The target is a two-component system response regulator from Bacillus, possibly a single domain of it: MNPNYPKIKRVMNIDRQIIDDDQEILNFFKKISNEISQARFDLITSKISDLISHLESTQEVDLVIIDVNMPQNNGFDVAEYINIHYPFTSIIFMSYLPDYALDGYKYYPMDFMVKPVNLLRLKSTVSLVNNHKSRRKKKISISSNGKIHLIDIESILYIEKVGRKSCINLENGRIIECNQGLTILEEMLKDSNFFRSHQSFLVPLDKIEEVIQDTYMKSYNLKIKDCPKTINVSRSKYRELKEQLTFIF

The starting design is a 68-residue minibinder: MILKFEILGKRFEFDVPEKVYEKLKELVDEAVEKFDNGKDVTERDYIRLRYLVEVLQIESGQDEEVDL

A model of the two together, with the target as the first chain:
């Protein structure tokens, strides 16, 4: 039986100067991992290197709890790293000092908790993380012109490389330019049924309306639903396209 | 120092330390402008607002939960 709740993985970064506090915090989280049915703690550590290694080996970390009280390590730097590389991972800051809450604002945290951590508060915030994940439409995060764009993947009609930039064409006629290449965008969209039809095009398979063959030019093009632009399919990719379309060919 | 604002039809008042007043006012003004404009307001914007209110509660010493 599959539980309806997504897995939540927690990682803590604990200040070395608070070894006794670290043990109490570690014991607290070990104890509560048995009491919160919606969460599993895969990693409880005081070392940033352990956190980074875990994040790199696992792509489904839902939550990282970061202790910001570290004279030798900056928990906000960890939060920035997570926001850049794992934008759908929720962040909770934890501190003995409430003064860090304001500094944390720019890192888009879900919550800030003053130690000693209140179990009821933590359970409530974990529930918000689970609800947020359950109701989140699948989105991709694109950095462009100093802004972060959260784009609904279902709104993407096609992606085209134009010069040095990738242009993400959306259903509402909006176009978002980014400096990331199509290969990177293809990797980001690998679980979303996108197909690299051409070195210049990346298209969602579920929006292809027709495959058009030009018998004179011996070429293939795609018609996208509600989109006037036709999209090239390179000859080398046509067989792969037919195999991925569940219908007919 | 008293920081007053209205957002999402609700009025807020927080007595915050002078040392952080100008920074908090800047953040609140940005949030008010984002929500007053109403364009492109996302779930992430609501999460940021909830966190900002938490910061205001911490800086003012209020323990009351604010429902947004």
């Amino acid at each position: 039986m599959n539980p309806n709740y997504p897995k939540i993985k927690r990682v803590m970064n604990i200040d070395r100067q608070i070894i006794d506090d670290d043990q109490e915090i570690l014991n607290f989280f070990k104890k509560i991992s048995n009491e919160i049915s919606q969460a599993r703690f895969d990693l409880i550590t005081s070392k940033i290197s352990d956190l980074i290694s875990h994040l790199e080996s696992t792509q489904e970390v839902d939550l990282v709890i970061i202790d910001v009280n570290m004279p030798q390590n900056n928990g906000f730097d960890v939060a920035e790293y997570i926001n850049i590389h794992y934008p759908f991972t929720s962040i909770i800051f934890m501190s003995y000092l409430p003064d860090y809450a304001l500094d944390g604002y720019k890192y888009y945290p879900m919550d800030f908790m003053v130690k000693p951590v209140n179990l009821l508060r933590l359970k409530s915030t974990v529930s918000l993380v689970n609800n947020h994940k359950s109701r989140r439409k699948k989105k991709i995060s694109i950095s462009s012109n100093g802004k972060i764009h959260l784009i609904d993947i279902e709104s993407i009609l096609y992606i085209e490389k134009v010069g040095r930039k990738s242009c993400i064409n959306l259903e509402n006629g909006r176009i978002i330019e980014c400096n990331q290449g199509l290969t990177i965008l293809e990797e980001m969209l690998k679980d979303s049924n996108f197909f690299r039809s051409h070195q210049s095009f990346l298209v969602p398979l579920d929006k292809i309306e027709e495959v058009i063959q030009d018998t004179y030019m011996k070429s293939y093009n795609l018609k996208i639903k509600d989109c006037p632009k036709t999209i090239n399919v390179s000859r080398s990719k046509y067989r792969e396209l037919k195999e991925q379309l569940t219908f007919i060919f | 120092m008293i920081l007053k604002f209205e957002i999402l039809g609700k009025r807020f008042e927080f007595d915050v330390p002078e040392k952080v007043y100008e920074k908090l006012k800047e953040l609140v003004d940005e949030a008010v402008e984002k929500f007053d404009n109403g364009k492109d307001v996302t779930e992430r914007d609501y999460i940021r607002l909830r966190y900002l209110v938490e910061v205001l509660q911490i800086e003012s010493g209020q323990d009351e939960e604010v429902d947004l």

The site combines a helical stretch of the target, from Pro98 to Lys106, with the loop of Tyr108, Pro109 and Met110 and the strand residues Phe93, Asp111 and Phe112. Arg121, Thr125, Leu128 and His132 form another helical part of it. The binder meets this surface mainly with its first and second helices. All structures and binding effects described here come from computation, and none has been measured. Each candidate is made from the running best and compared with it.

Lys23Leu, in the binder's first helix, is predicted to bind far worse. Lysine rests against the target's Leu102, and with leucine the model finds no reliable placement for the binder. Although leucine could offer nonpolar contact, it may lack the reach, or the positive charge, that suits a spot near the target's Asp103.

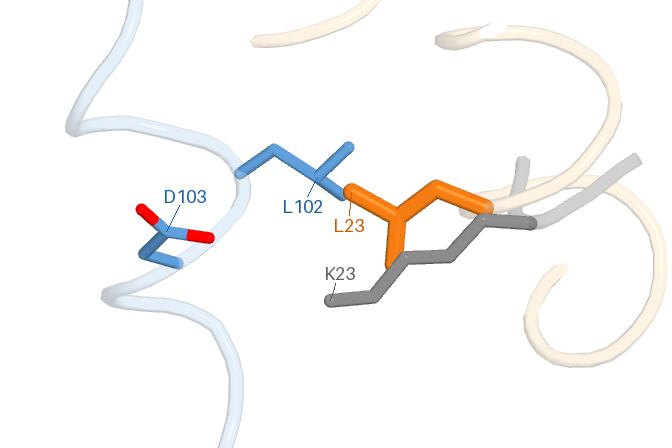
Lys23Leu overlaid on the earlier pose beside Leu102 and Asp103, with the old side chain gray, the new one orange and target residues blue. Each close-up shows one of several predicted models, with close polar atoms joined by dashes; the discussion ignores those that don't recur across predictions.

With Leu52Gln, in the second helix, the modelled interface deteriorates sharply. Leucine lies against the ring of the target's Tyr105, while the glutamine variant has no trustworthy binding arrangement. A polar amide is probably a poor substitute for hydrocarbon against this aromatic surface.

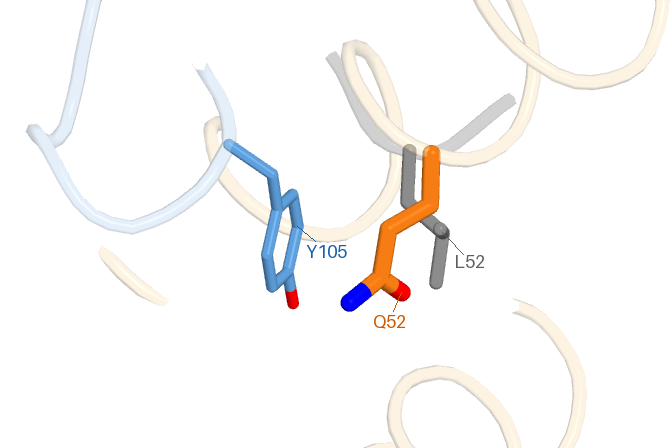
Leu52Gln overlaid on the earlier pose, with the target's Tyr105.

Tyr51Trp brings a large predicted loss. This second-helix tyrosine nestles among the target's Ala101, Gly104, Tyr105, Pro109, Asp111 and Phe112, and hydrogen-bonds to the backbone of Ala101. With tryptophan, the docking becomes uncertain. The pocket seems to need tyrosine's particular shape and hydroxyl, and a larger aromatic ring supplies neither.

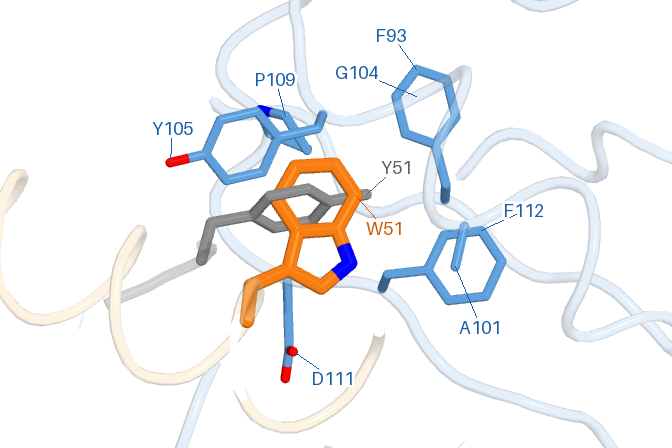
Tyr51Trp among target residues including Ala101, Tyr105, Pro109 and Phe112.

Arg50Tyr, one position earlier, is inferior by the score. Arginine only grazes the target's Met110 and Leu128, and tyrosine keeps no consistent contact at all. A long, flexible side chain may reach this edge of the site in a way that a rigid ring cannot.

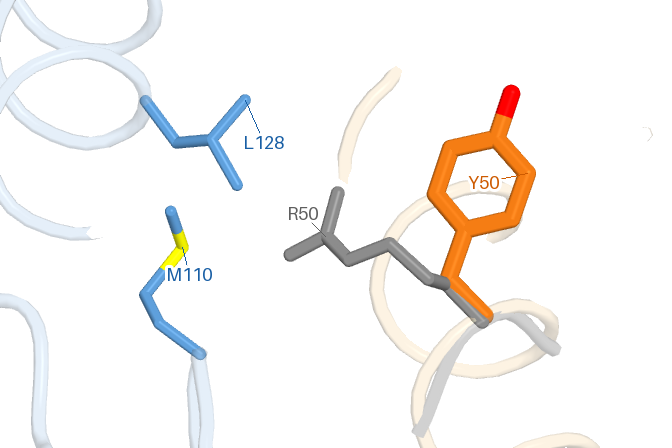
Arg50Tyr near the target's Met110 and Leu128.

The candidate with Leu27Phe is predicted to bind much worse. From the first helix, leucine presses against the target's Tyr105, but phenylalanine leaves the complex without a dependable model. Both are hydrophobic, so the likely problem is fit, with a flat, bulky ring replacing a smaller branched chain.

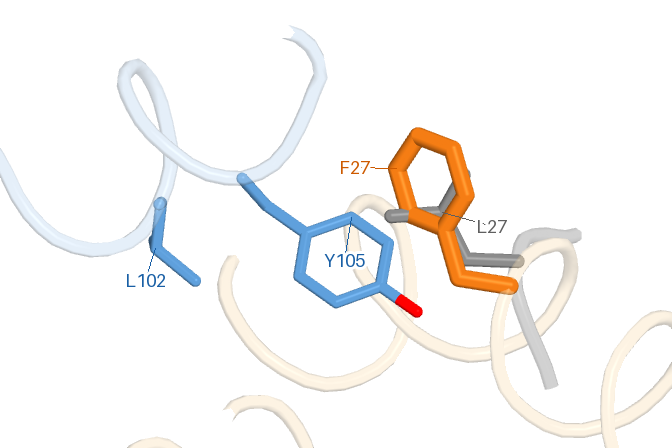
Lu27 position with the change Leu27Phe, beside the target's Leu102 and Tyr105.

Arg48Lys, in the second helix, gives a predicted loss. Arginine lies along the target's Tyr105 and Tyr108 and hydrogen-bonds to the Tyr105 backbone, whereas lysine keeps only the Tyr108 contact. Positive charge alone is apparently not enough, and arginine's flat end group may suit these rings better.

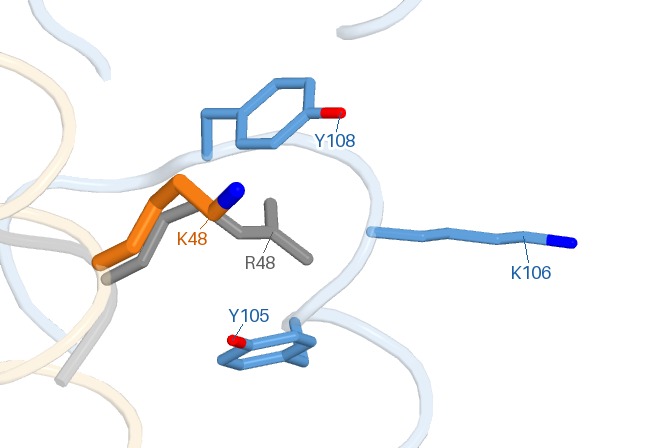
Arg48Lys with the target's Tyr105, Lys106 and Tyr108.

Tyr51Arg is far inferior by the score. The tyrosine's snug packing and its bond to the target's Ala101 give way to a complex that cannot be placed with confidence. Arginine can donate hydrogen bonds, but it would bring a charge into a largely nonpolar pocket. Like the tryptophan result, this suggests a close match to tyrosine itself.

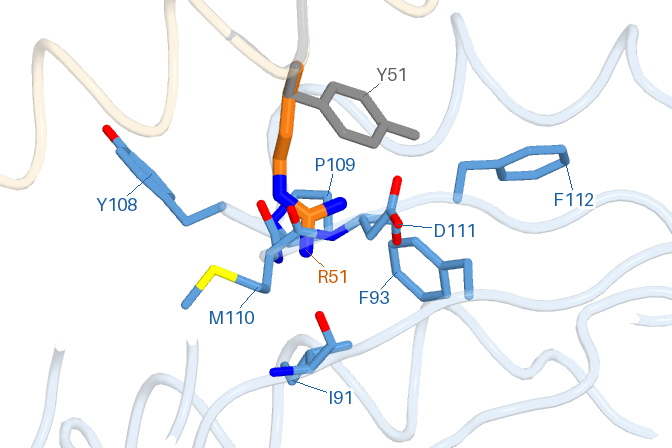
Tyr51Arg overlaid on the earlier pose, among target residues including Phe93, Pro109, Asp111 and Phe112.

With Leu24Val, in the first helix, the design is predicted to bind worse. Leucine meets the target's Leu102, and the valine variant settles into no convincing position. Valine is still nonpolar, but it is shorter and less comfortable in a helix, either of which could loosen this contact.

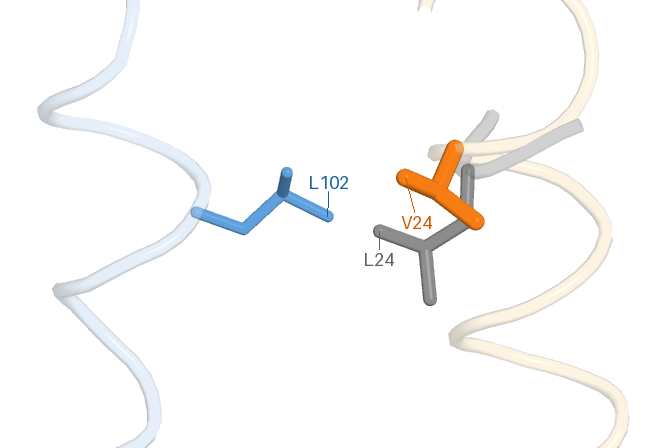
Leu24Val next to the target's Leu102.

Leu24Gln, at the same position, causes a large predicted loss. The leucine contact with the target's Leu102 is again replaced by an uncertain docking. Glutamine has the length that valine lacks but ends in a polar group, so the position appears to need both reach and hydrophobic character.

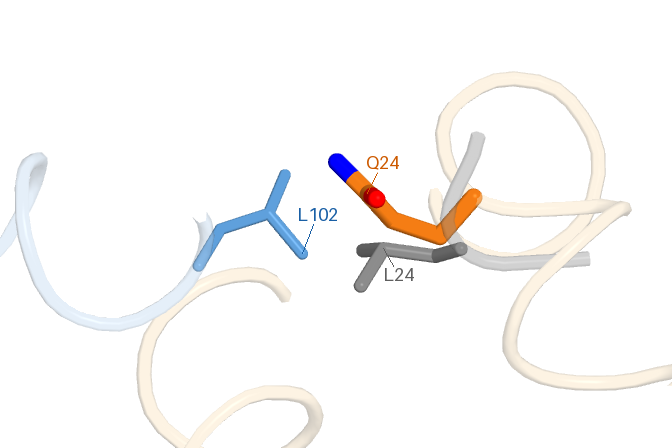
Leu24Gln next to the target's Leu102.

The modelled interface deteriorates with Arg50Val. Arginine's light contact with the target's Met110 and Leu128 disappears, and the binder shifts on the target. Since tyrosine also loses this contact, arginine may matter more than its faint touch suggests.

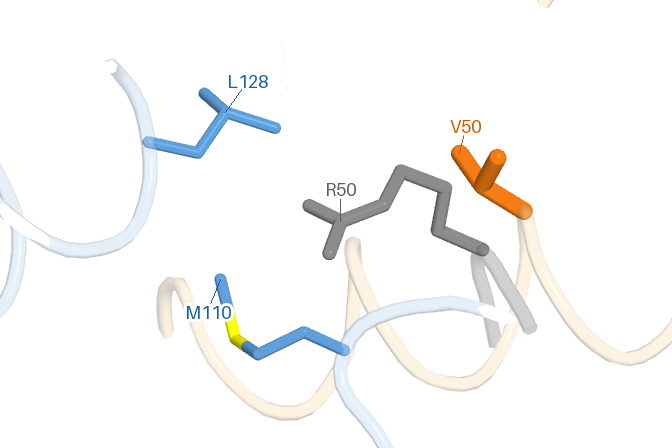
Arg50Val near the target's Met110 and Leu128.

Lys23Glu is predicted to bind far worse. Where lysine leans on the target's Leu102, glutamate yields no credible arrangement of the complex. It could be repelled by the target's Asp103, but neutral leucine also fares badly, so losing lysine's length or positive charge is the explanation that covers both.

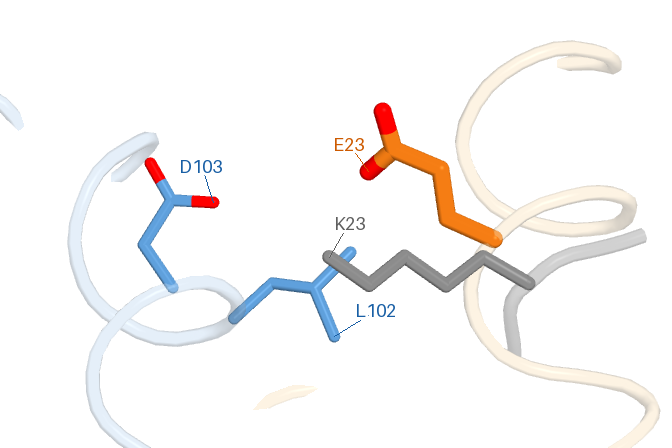
Lys23Glu overlaid on the earlier pose, with the target's Leu102 and Asp103.

For Leu27Thr, the predicted loss is large. Leucine's packing against the target's Tyr105 gives way to a binder with no well-defined placement. Threonine is smaller and partly polar, and together with the phenylalanine result this points to a space suited to a medium-sized aliphatic side chain.

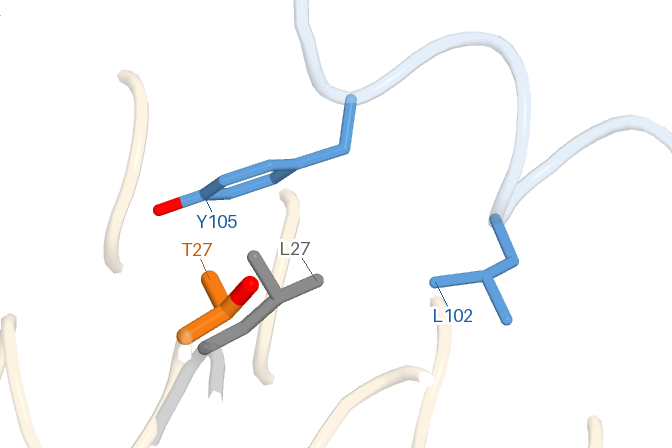
Leu27Thr overlaid on the earlier pose, with the target's Leu102 and Tyr105.

Gln57Asn, in the second helix, is predicted to bind better and becomes the running best. Neither amide makes lasting contact with the target. Elsewhere, the binder's Ile47 now touches the target's His132, which may reflect a small adjustment of the helix, but the contacts at position 57 do not explain the gain.

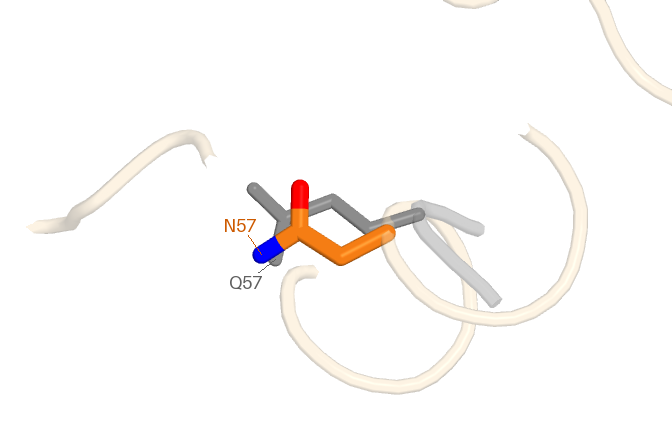
Gln57Asn, with no target residue close enough to be drawn.

Arg48Gln gives a predicted gain and is carried forward alongside Asn57. Glutamine keeps the packing against the target's Tyr105 and Tyr108, although this model lacks arginine's hydrogen bond to the Tyr105 backbone and also loses a contact between the binder's Glu43 and the target's Arg135. The contacts therefore do not account for the improvement. One possibility is that a flat, neutral amide fits the rings without bringing positive charge near the target's Lys106.

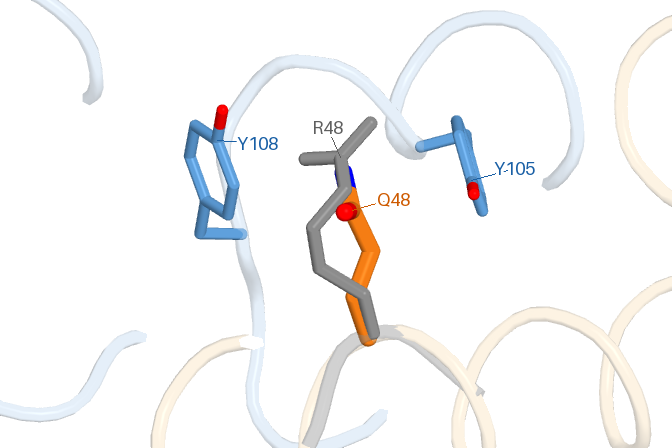
Arg48Gln with the target's Tyr105 and Tyr108, the old binder overlaid on the new pose.

Glu54Asp, also in the second helix, is inferior by the score. Glutamate forms a salt bridge with the target's Arg121 while sitting close to the like-charged Asp111, and aspartate keeps both relationships. The contacts do not distinguish them, though the shorter acid leaves the repulsion unresolved and is generally less favorable in a helix.

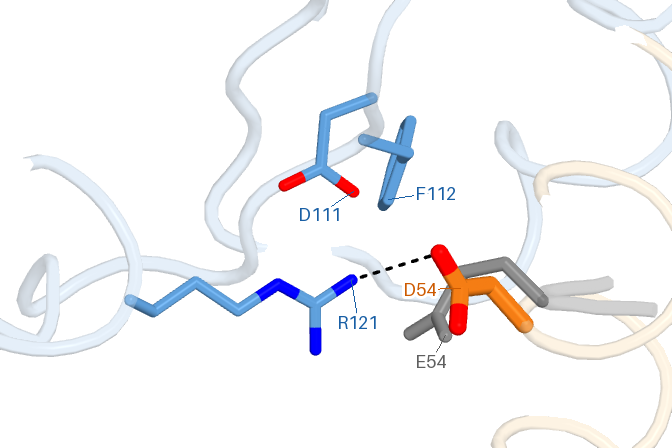
Glu54Asp with the target's Asp111, Phe112 and Arg121.

With Glu54Val, the modelled interface improves, and this candidate becomes the running best. Valine gives up the salt bridge and only brushes the target's Asp111, Phe112 and Arg121, while the binder's Ile58 gains contact with the target's Ala101. Removing a negative charge beside Asp111 is plausibly worth more than the bridge to Arg121, a reading consistent with aspartate's failure to help.

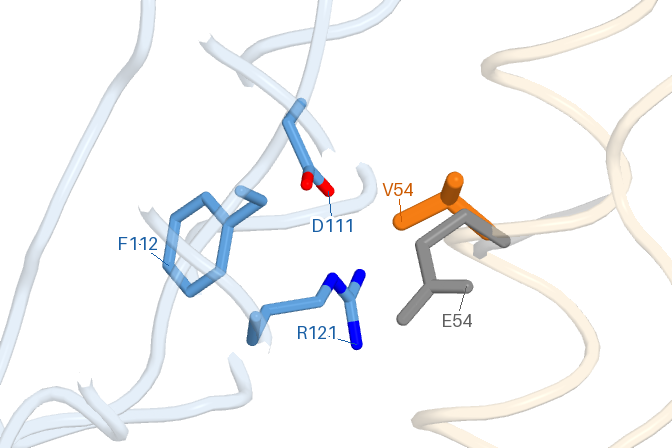
Glu54Val with the target's Asp111, Phe112 and Arg121.

Gln48Lys is predicted to bind worse, so glutamine stays. In the model of the running best, glutamine does hydrogen-bond to the backbone of the target's Tyr105. Lysine touches Tyr105 and Tyr108 but makes no such bond. Having lost to both arginine and glutamine, it may lack the flat hydrogen-bonding end group that those two share.

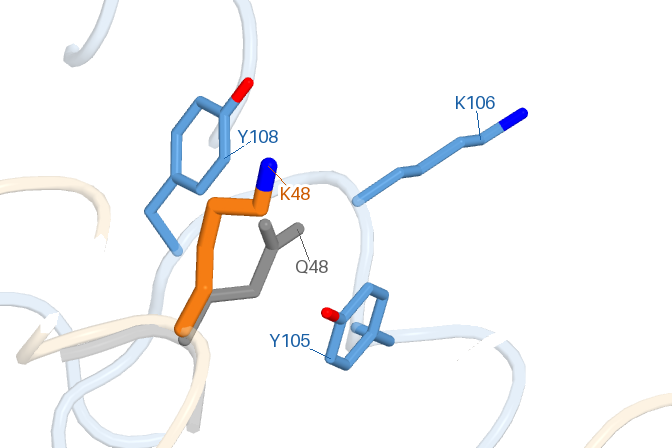
Gln48Lys with the target's Tyr105, Lys106 and Tyr108.

The best design overall carries Arg48Gln, Glu54Val and Gln57Asn, and is predicted to bind far better than the start: MILKFEILGKRFEFDVPEKVYEKLKELVDEAVEKFDNGKDVTERDYIQLRYLVVVLNIESGQDEEVDL

Its interface is modelled with confidence and retains the original packing around the target's Leu102 and Tyr105. In addition, the binder's Glu43 hydrogen-bonds to the target's His132, Arg50 bonds to the Met110 backbone and rests on Leu128, and Ile58 lies against Pro98, Ala101 and Phe112.

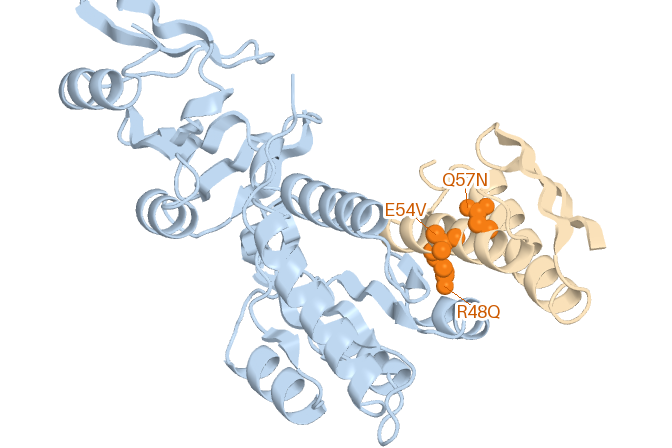
The whole final complex, with the target pale blue, the binder pale orange and the side chains that differ from the start as orange spheres.

For this target, the predictions favor a tyrosine at binder position 51, filling the pocket and bonding to the backbone of the target's Ala101, with neither tryptophan nor arginine as a substitute. They favor leucines around it: binder position 24 against the target's Leu102, and positions 27 and 52 against Tyr105. Polar replacements fare badly at all three, as do a shorter chain at 24 and an aromatic ring at 27. The binder's Val20, Arg44, Ile47, Val55 and Ile58 also pack against the site, but their alternatives are untested.

Toward the edges, the predictions favor keeping the long, basic Lys23 and Arg50 on the binder, even though their starting contacts look modest. Position 48 does best with glutamine, which lies along the target's Tyr105 and Tyr108 and can bond to the backbone, and lysine is best avoided there. Position 54 does better with a small nonpolar valine than with an acid beside the target's Asp111, even at the cost of a salt bridge. Asparagine is preferred to glutamine at position 57, for reasons the modelled contacts leave open.